User: The target is a DUF1413 domain-containing protein from a Hyphomicrobiales bacterium: MDQNETEKLRKAIAQRPEGQFHLSDLYGEEWDQICIGDKVKLGNAFQKAVASNEFENVEDTGEKHDGGRVYVKGGQD

The starting nanobody, numbered sequentially, is: QVQLVESGGGSVQAGGSLRLSCAASGSNIRILSAGWYRQAPGKQRELVAAINSAGVPKYADFVKGRFTISRDNAKNTVYLQMNSLKPEDTAVYYCKARILRRGPELSTRTYWGQGTQVTVSS

The predicted pose of the binder on its target:
Amino acid sequence: MDQNETEKLRKAIAQRPEGQFHLSDLYGEEWDQICIGDKVKLGNAFQKAVASNEFENVEDTGEKHDGGRVYVKGGQD
Amino acid sequence: QVQLVESGGGSVQAGGSLRLSCAASGSNIRILSAGWYRQAPGKQRELVAAINSAGVPKYADFVKGRFTISRDNAKNTVYLQMNSLKPEDTAVYYCKARILRRGPELSTRTYWGQGTQVTVSS
Repeated sequence: MDQNETEKLRKAIAQRPEGQFHLSDLYGEEWDQICIGDKVKLGNAFQKAVASNEFENVEDTGEKHDGGRVYVKGGQD
Repeated sequence: QVQLVESGGGSVQAGGSLRLSCAASGSNIRILSAGWYRQAPGKQRELVAAINSAGVPKYADFVKGRFTISRDNAKNTVYLQMNSLKPEDTAVYYCKARILRRGPELSTRTYWGQGTQVTVSS
């Protein structure tokens, strides 16, 4: 993912409440306009970026629910 | 009910080594991420090391080269190997972990262990 896309996603994550989310939630209505091949590429790129600690307070659950990989925005508990 | 239990603390002389363990217990659980924190008397609790779900570690600047964080997912256990210990490492060491629990719905919560004392004599 380029730096502009990463920063866009960081802003989207910052605006979300704590809890579970899918990558599609970060794109909102734009997600439905992305072709399946590009959705797969975005999903893989986001997973790698999360694994490399590029997103603060985001954890990869490794679970799939409701058609997508589940991530968690954490905070103070 | 989920618990984190630290073990492996104790007293050692400067230059010695200790290995801390943090075991998560509970039904249908998995450690997502974890970290080790320490608190010396009169000081604030500070991060020592953390490890994410992919096994990528992060370390506080004071730790570089001396401590290694690792995890064993099959045992739901996180480790801190502490080498070249110094008297200033004397503290209570706490495990913190975000744990996923599988059930009717997925849930995640952060837990703290009770702490284990590490004492390093000169």

Where do they meet?

Advisor: The site spans the target's helical Val50 to Ser52, strands bearing Glu59, Glu63, Val70 and Val72, and loop residues including Gln20, Thr61 and Asp77. Every structure and outcome here is computed, with nothing measured. Each step is compared with the baseline, the best design so far.

User: What does L32M with L106W do?

Advisor: CDR1's Leu32 rests on target Thr61. CDR3's Leu106 packs against target Glu63 and Val70, its backbone hydrogen-bonding to Gln20. The pair scores far below the baseline and is dropped. Met32 shifts to target Glu59, and Trp106 spreads across Thr61, His65 and Val72. Its bulk may displace the loop, though either edit could be responsible.

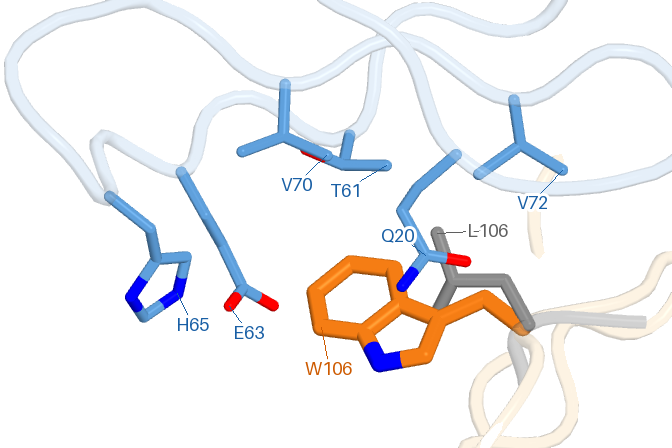
L106W near target Gln20, Thr61, His65 and Val70, with the old binder overlaid on the new pose (old side chain gray, new orange, target blue). Each close-up shows one of several predicted models, with close polar atoms joined by dashes; the text counts only contacts that most of the models share.

User: And V56Y?

Advisor: Val56, in CDR2, grazes target Ala51 and Asn53. Predicted affinity is about unchanged, so valine stays. Tyrosine lies against target Ser52 and Asn53, but binder Asn52 loses a hydrogen bond, perhaps cancelling the gain.

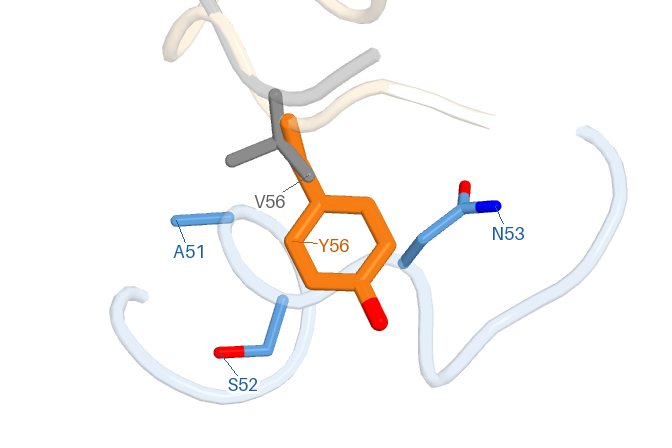
V56Y beside target Ala51, Ser52 and Asn53.

User: What about R30K and S33K in CDR1?

Advisor: Arg30 bonds to the backbone of target Thr61 and forms a salt bridge with Glu63, while Ser33 hydrogen-bonds to Glu59. Together the edits are expected to enhance affinity, and both are kept. Lys30 preserves arginine's contacts, and Lys33 packs on target Glu59, bonding to it through its backbone. Extra positive charge plausibly suits this acidic surface, but neither edit is isolated.

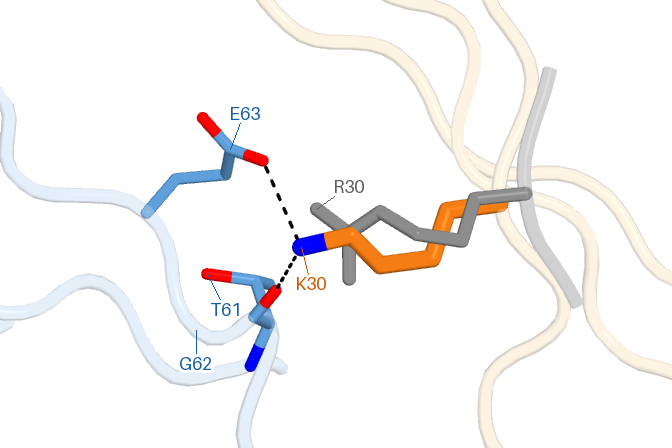
R30K beside target Thr61, Gly62 and Glu63.

User: How does A54G fare?

Advisor: Ala54, in CDR2, sits against target Ala51. The edit ranks worse and is left out. Glycine hardly reaches Ala51, and binder Asn52 and Arg98 lose contacts too. In this setting, the methyl group may help seat the loop.

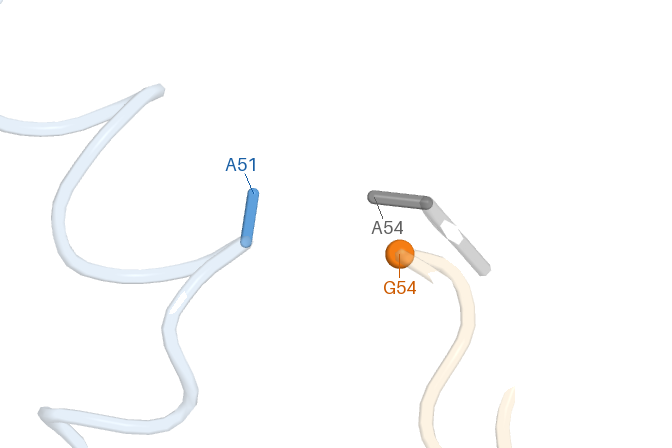
A54G beside target Ala51.

User: What of K30T with L32N?

Advisor: Lys30 holds target Thr61 and Glu63, and Leu32 covers Glu59 and Thr61. Predicted affinity is far lower, so both stay. No reliable pose emerges, leaving the new contacts unknown. Removing a charge and a hydrophobic side chain together may undermine CDR1's hold.

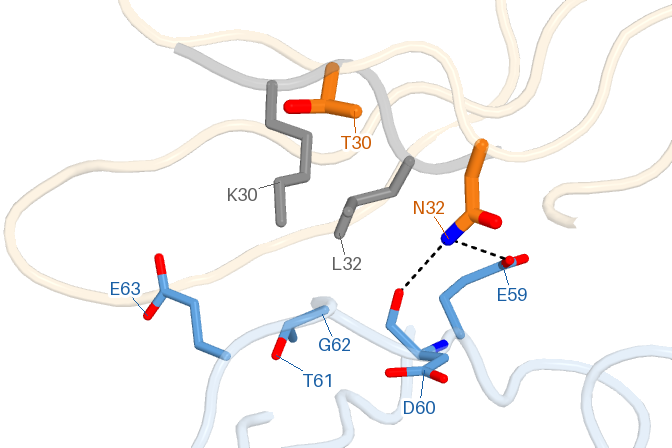
K30T and L32N with target residues Glu59 through Glu63.

User: And L106G?

Advisor: Leu106 touches target Gln20, Glu63 and Val70. The edit is predicted to diminish binding and is discarded. Glycine only brushes Gln20, suggesting that leucine's packing matters.

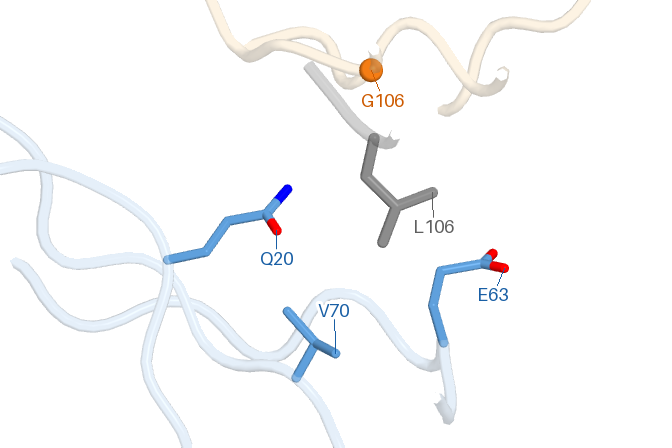
L106G near target Gln20, Glu63 and Val70.

User: What happens with V56L and L106V?

Advisor: Val56 skims target Ala51 and Asn53, while Leu106 has those same three partners. This design ranks far worse, and the baseline stands. Leu56 finds no lasting contact, and Val106 touches only target Gln20. Valine is probably too short to reach Val70, although Leu56 may share the blame.

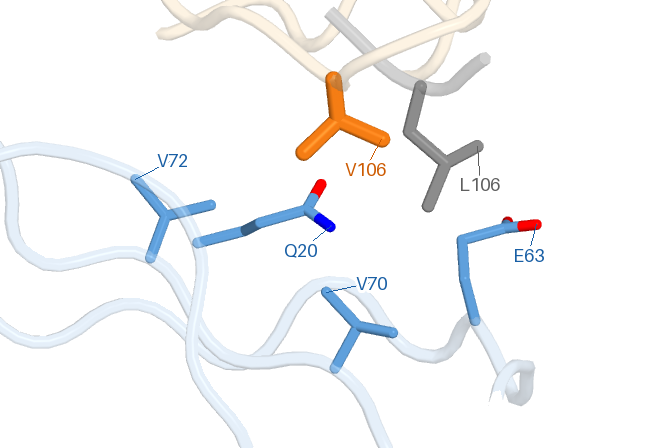
L106V near target Gln20, Glu63, Val70 and Val72.

User: What does R98F do?

Advisor: Arg98, in CDR3, packs on target Glu59 and forms a salt bridge with it. Phenylalanine scores above the baseline and is carried forward. Its ring lies on target Val72, Gly74 and Gly75, while binder Ser53 gains hydrogen bonds to Glu59. Glycines leave their backbone exposed, which likely suits a flat ring.

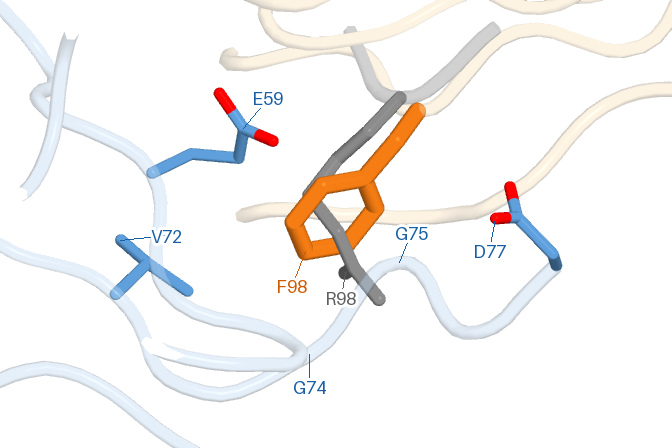
R98F among target Glu59, Val72, Gly74, Gly75 and Asp77.

User: And L32I with F98L?

Advisor: Leu32 contacts target Glu59 and Thr61, and Phe98 covers Val72 and the two glycines. The pair is expected to reduce affinity sharply and is rejected. Ile32 keeps both partners, but Leu98 retains only target Val72. That points to the missing ring, without clearing isoleucine.

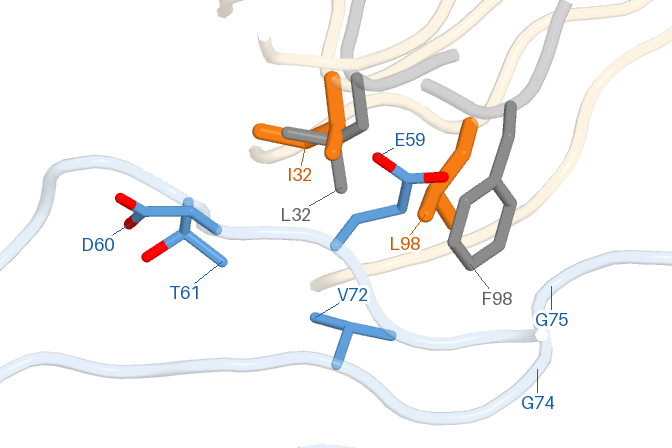
L32I and F98L near target Glu59, Thr61, Val72, Gly74 and Gly75.

User: How about L100V and R102K in CDR3?

Advisor: Leu100 leans on target Thr61 and Glu63, and Arg102 pairs with Glu63. The result scores below the baseline, so neither is adopted. Lys102 maintains the salt bridge, whereas Val100 has no consistent contact, making its shorter reach the likelier cause.

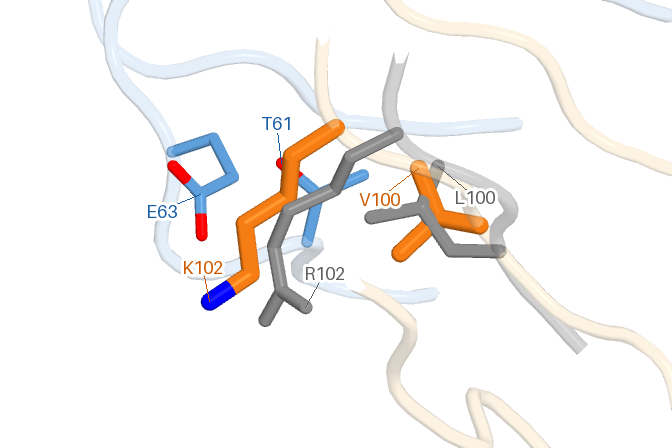
L100V and R102K beside target Thr61 and Glu63.

User: What about N52F?

Advisor: Binder Asn52, in CDR2, hydrogen-bonds to target Asn53 and the backbone of Ala51. Predicted affinity is much lower, and asparagine stays. Phenylalanine just grazes target Glu59 and Asp77, and binder Lys33 and Lys58 lose their salt bridges to Asp77. A bulky ring presumably cannot replace a small amide bonding at the helix end.

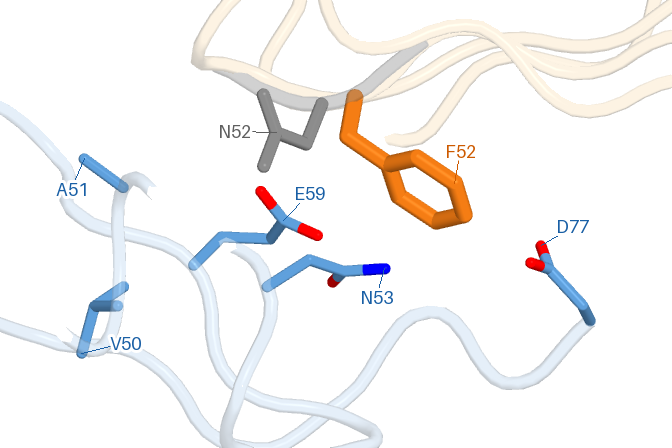
N52F near target Val50, Ala51, Asn53, Glu59 and Asp77.

User: And S107A?

Advisor: Ser107, in CDR3, makes only glancing contact with target Gln20. The edit ranks about level and is not kept. Alanine's contact is equally faint, so the hydroxyl seems to contribute little.

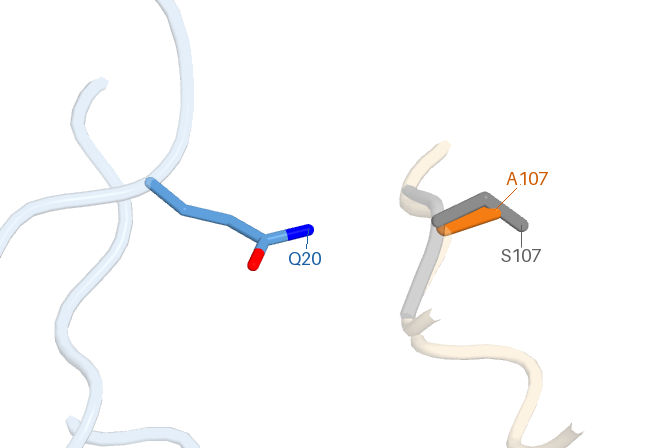
S107A beside target Gln20.

User: What do A54G and V56Y do together?

Advisor: Ala54 rests on target Ala51, and Val56 lightly touches Ala51 and Asn53. The combination is predicted to boost binding and becomes the baseline. Gly54 gives up most of its contact, Tyr56 packs on target Ser52 and Asn53, and binder Asn52 trades its bond to Asn53 for one to Val50's backbone. Glycine may let the loop settle around the tyrosine. Neither helped alone, but those steps used earlier baselines, so Phe98 could also matter.

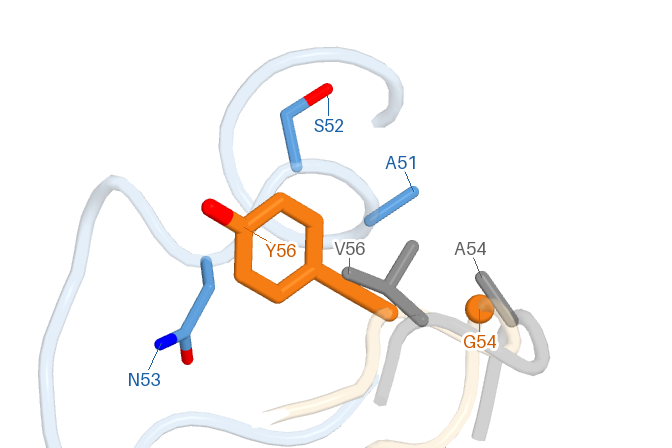
A54G and V56Y beside target Ala51, Ser52 and Asn53.

User: What of Y56H with F98L?

Advisor: Tyr56 lies on target Ser52 and Asn53, and Phe98 now spans Glu59, Val72, Gly74 and Gly75. The pair ranks worse and is set aside. His56 keeps tyrosine's partners, while Leu98 scarcely meets the target. Losing the ring at 98 is again the likelier explanation.

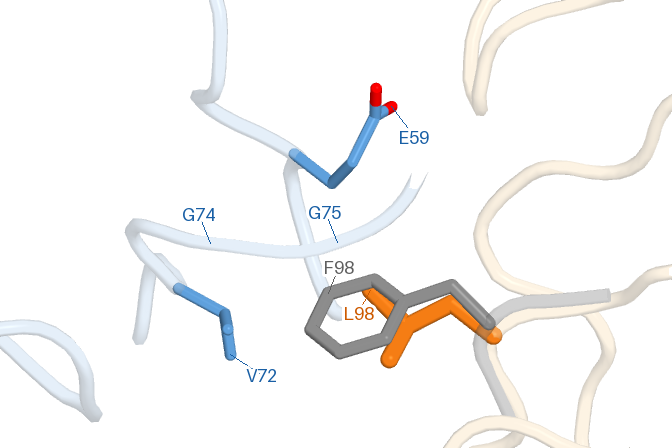
F98L near target Glu59, Val72, Gly74 and Gly75.

User: And K96R?

Advisor: Lys96, in CDR3, hydrogen-bonds to the backbone of target Gln76. Predicted affinity is essentially the same, so lysine remains. Arginine keeps that bond and adds packing and a salt bridge with target Asp77. The contacts don't explain why this brings no gain.

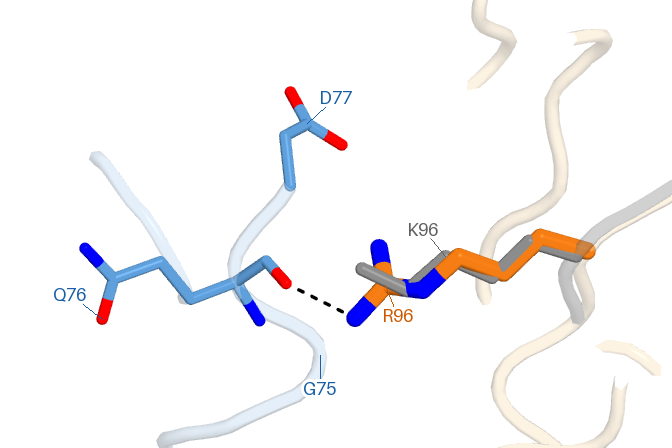
K96R beside target Gly75, Gln76 and Asp77.

User: How do N52F and L100Y fare?

Advisor: Binder Asn52 bonds to the backbones of target Val50 and Ala51, and Leu100 touches Thr61. They score far below the baseline and are dropped. Phe52 packs on target Asn53 and Glu59 without those bonds, and Tyr100 reaches Thr61 and Glu63. Given its earlier showing alone, N52F could account for the fall, leaving tyrosine's effect uncertain.

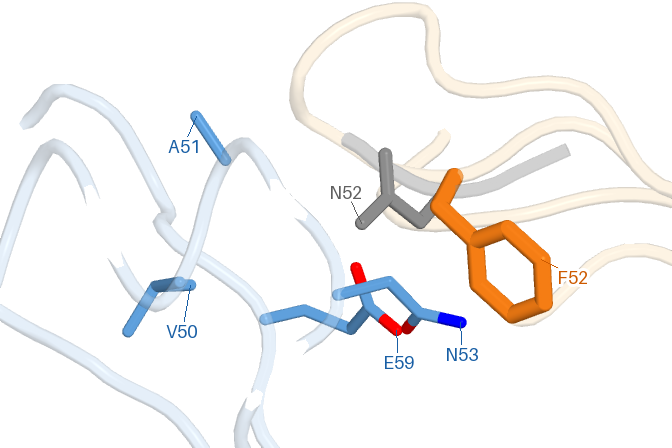
N52F near target Val50, Ala51, Asn53 and Glu59.

User: Which design is best overall?

Advisor: The one carrying R30K, S33K, A54G, V56Y and R98F ranks far better than the start, with a confidently predicted interface: QVQLVESGGGSVQAGGSLRLSCAASGSNIKILKAGWYRQAPGKQRELVAAINSGGYPKYADFVKGRFTISRDNAKNTVYLQMNSLKPEDTAVYYCKAFILRRGPELSTRTYWGQGTQVTVSS

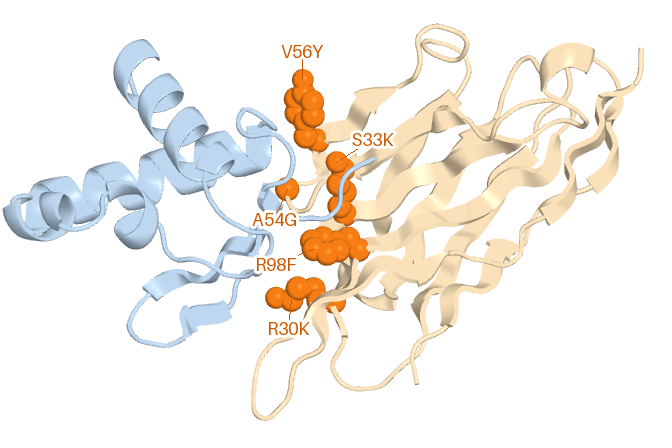
The final complex, with the target pale blue, the binder pale orange and changed side chains as orange spheres.

User: What does this target want from a binder?

Advisor: The predictions favor positive side chains around its acidic residues: binder Lys30 and Arg102 at Glu63, and Lys33 and Lys58 at Asp77. They favor an aromatic ring at binder position 98 over target Val72, Gly74 and Gly75, and leucine at 106 against Val70. Leucines at 32 and 100 cover target Thr61, though they were only changed alongside other edits. In CDR2, small polar Asn52 and Ser53 supply hydrogen bonds, with Gly54 and Tyr56 favored as a pair.

The predictions argue against phenylalanine at 52, glycine at 54 without Tyr56, and stripping the side chain from 106. More tentatively, they disfavor leucine at 98, valine at 100 or 106, tryptophan at 106, and losing Lys30 and Leu32 together.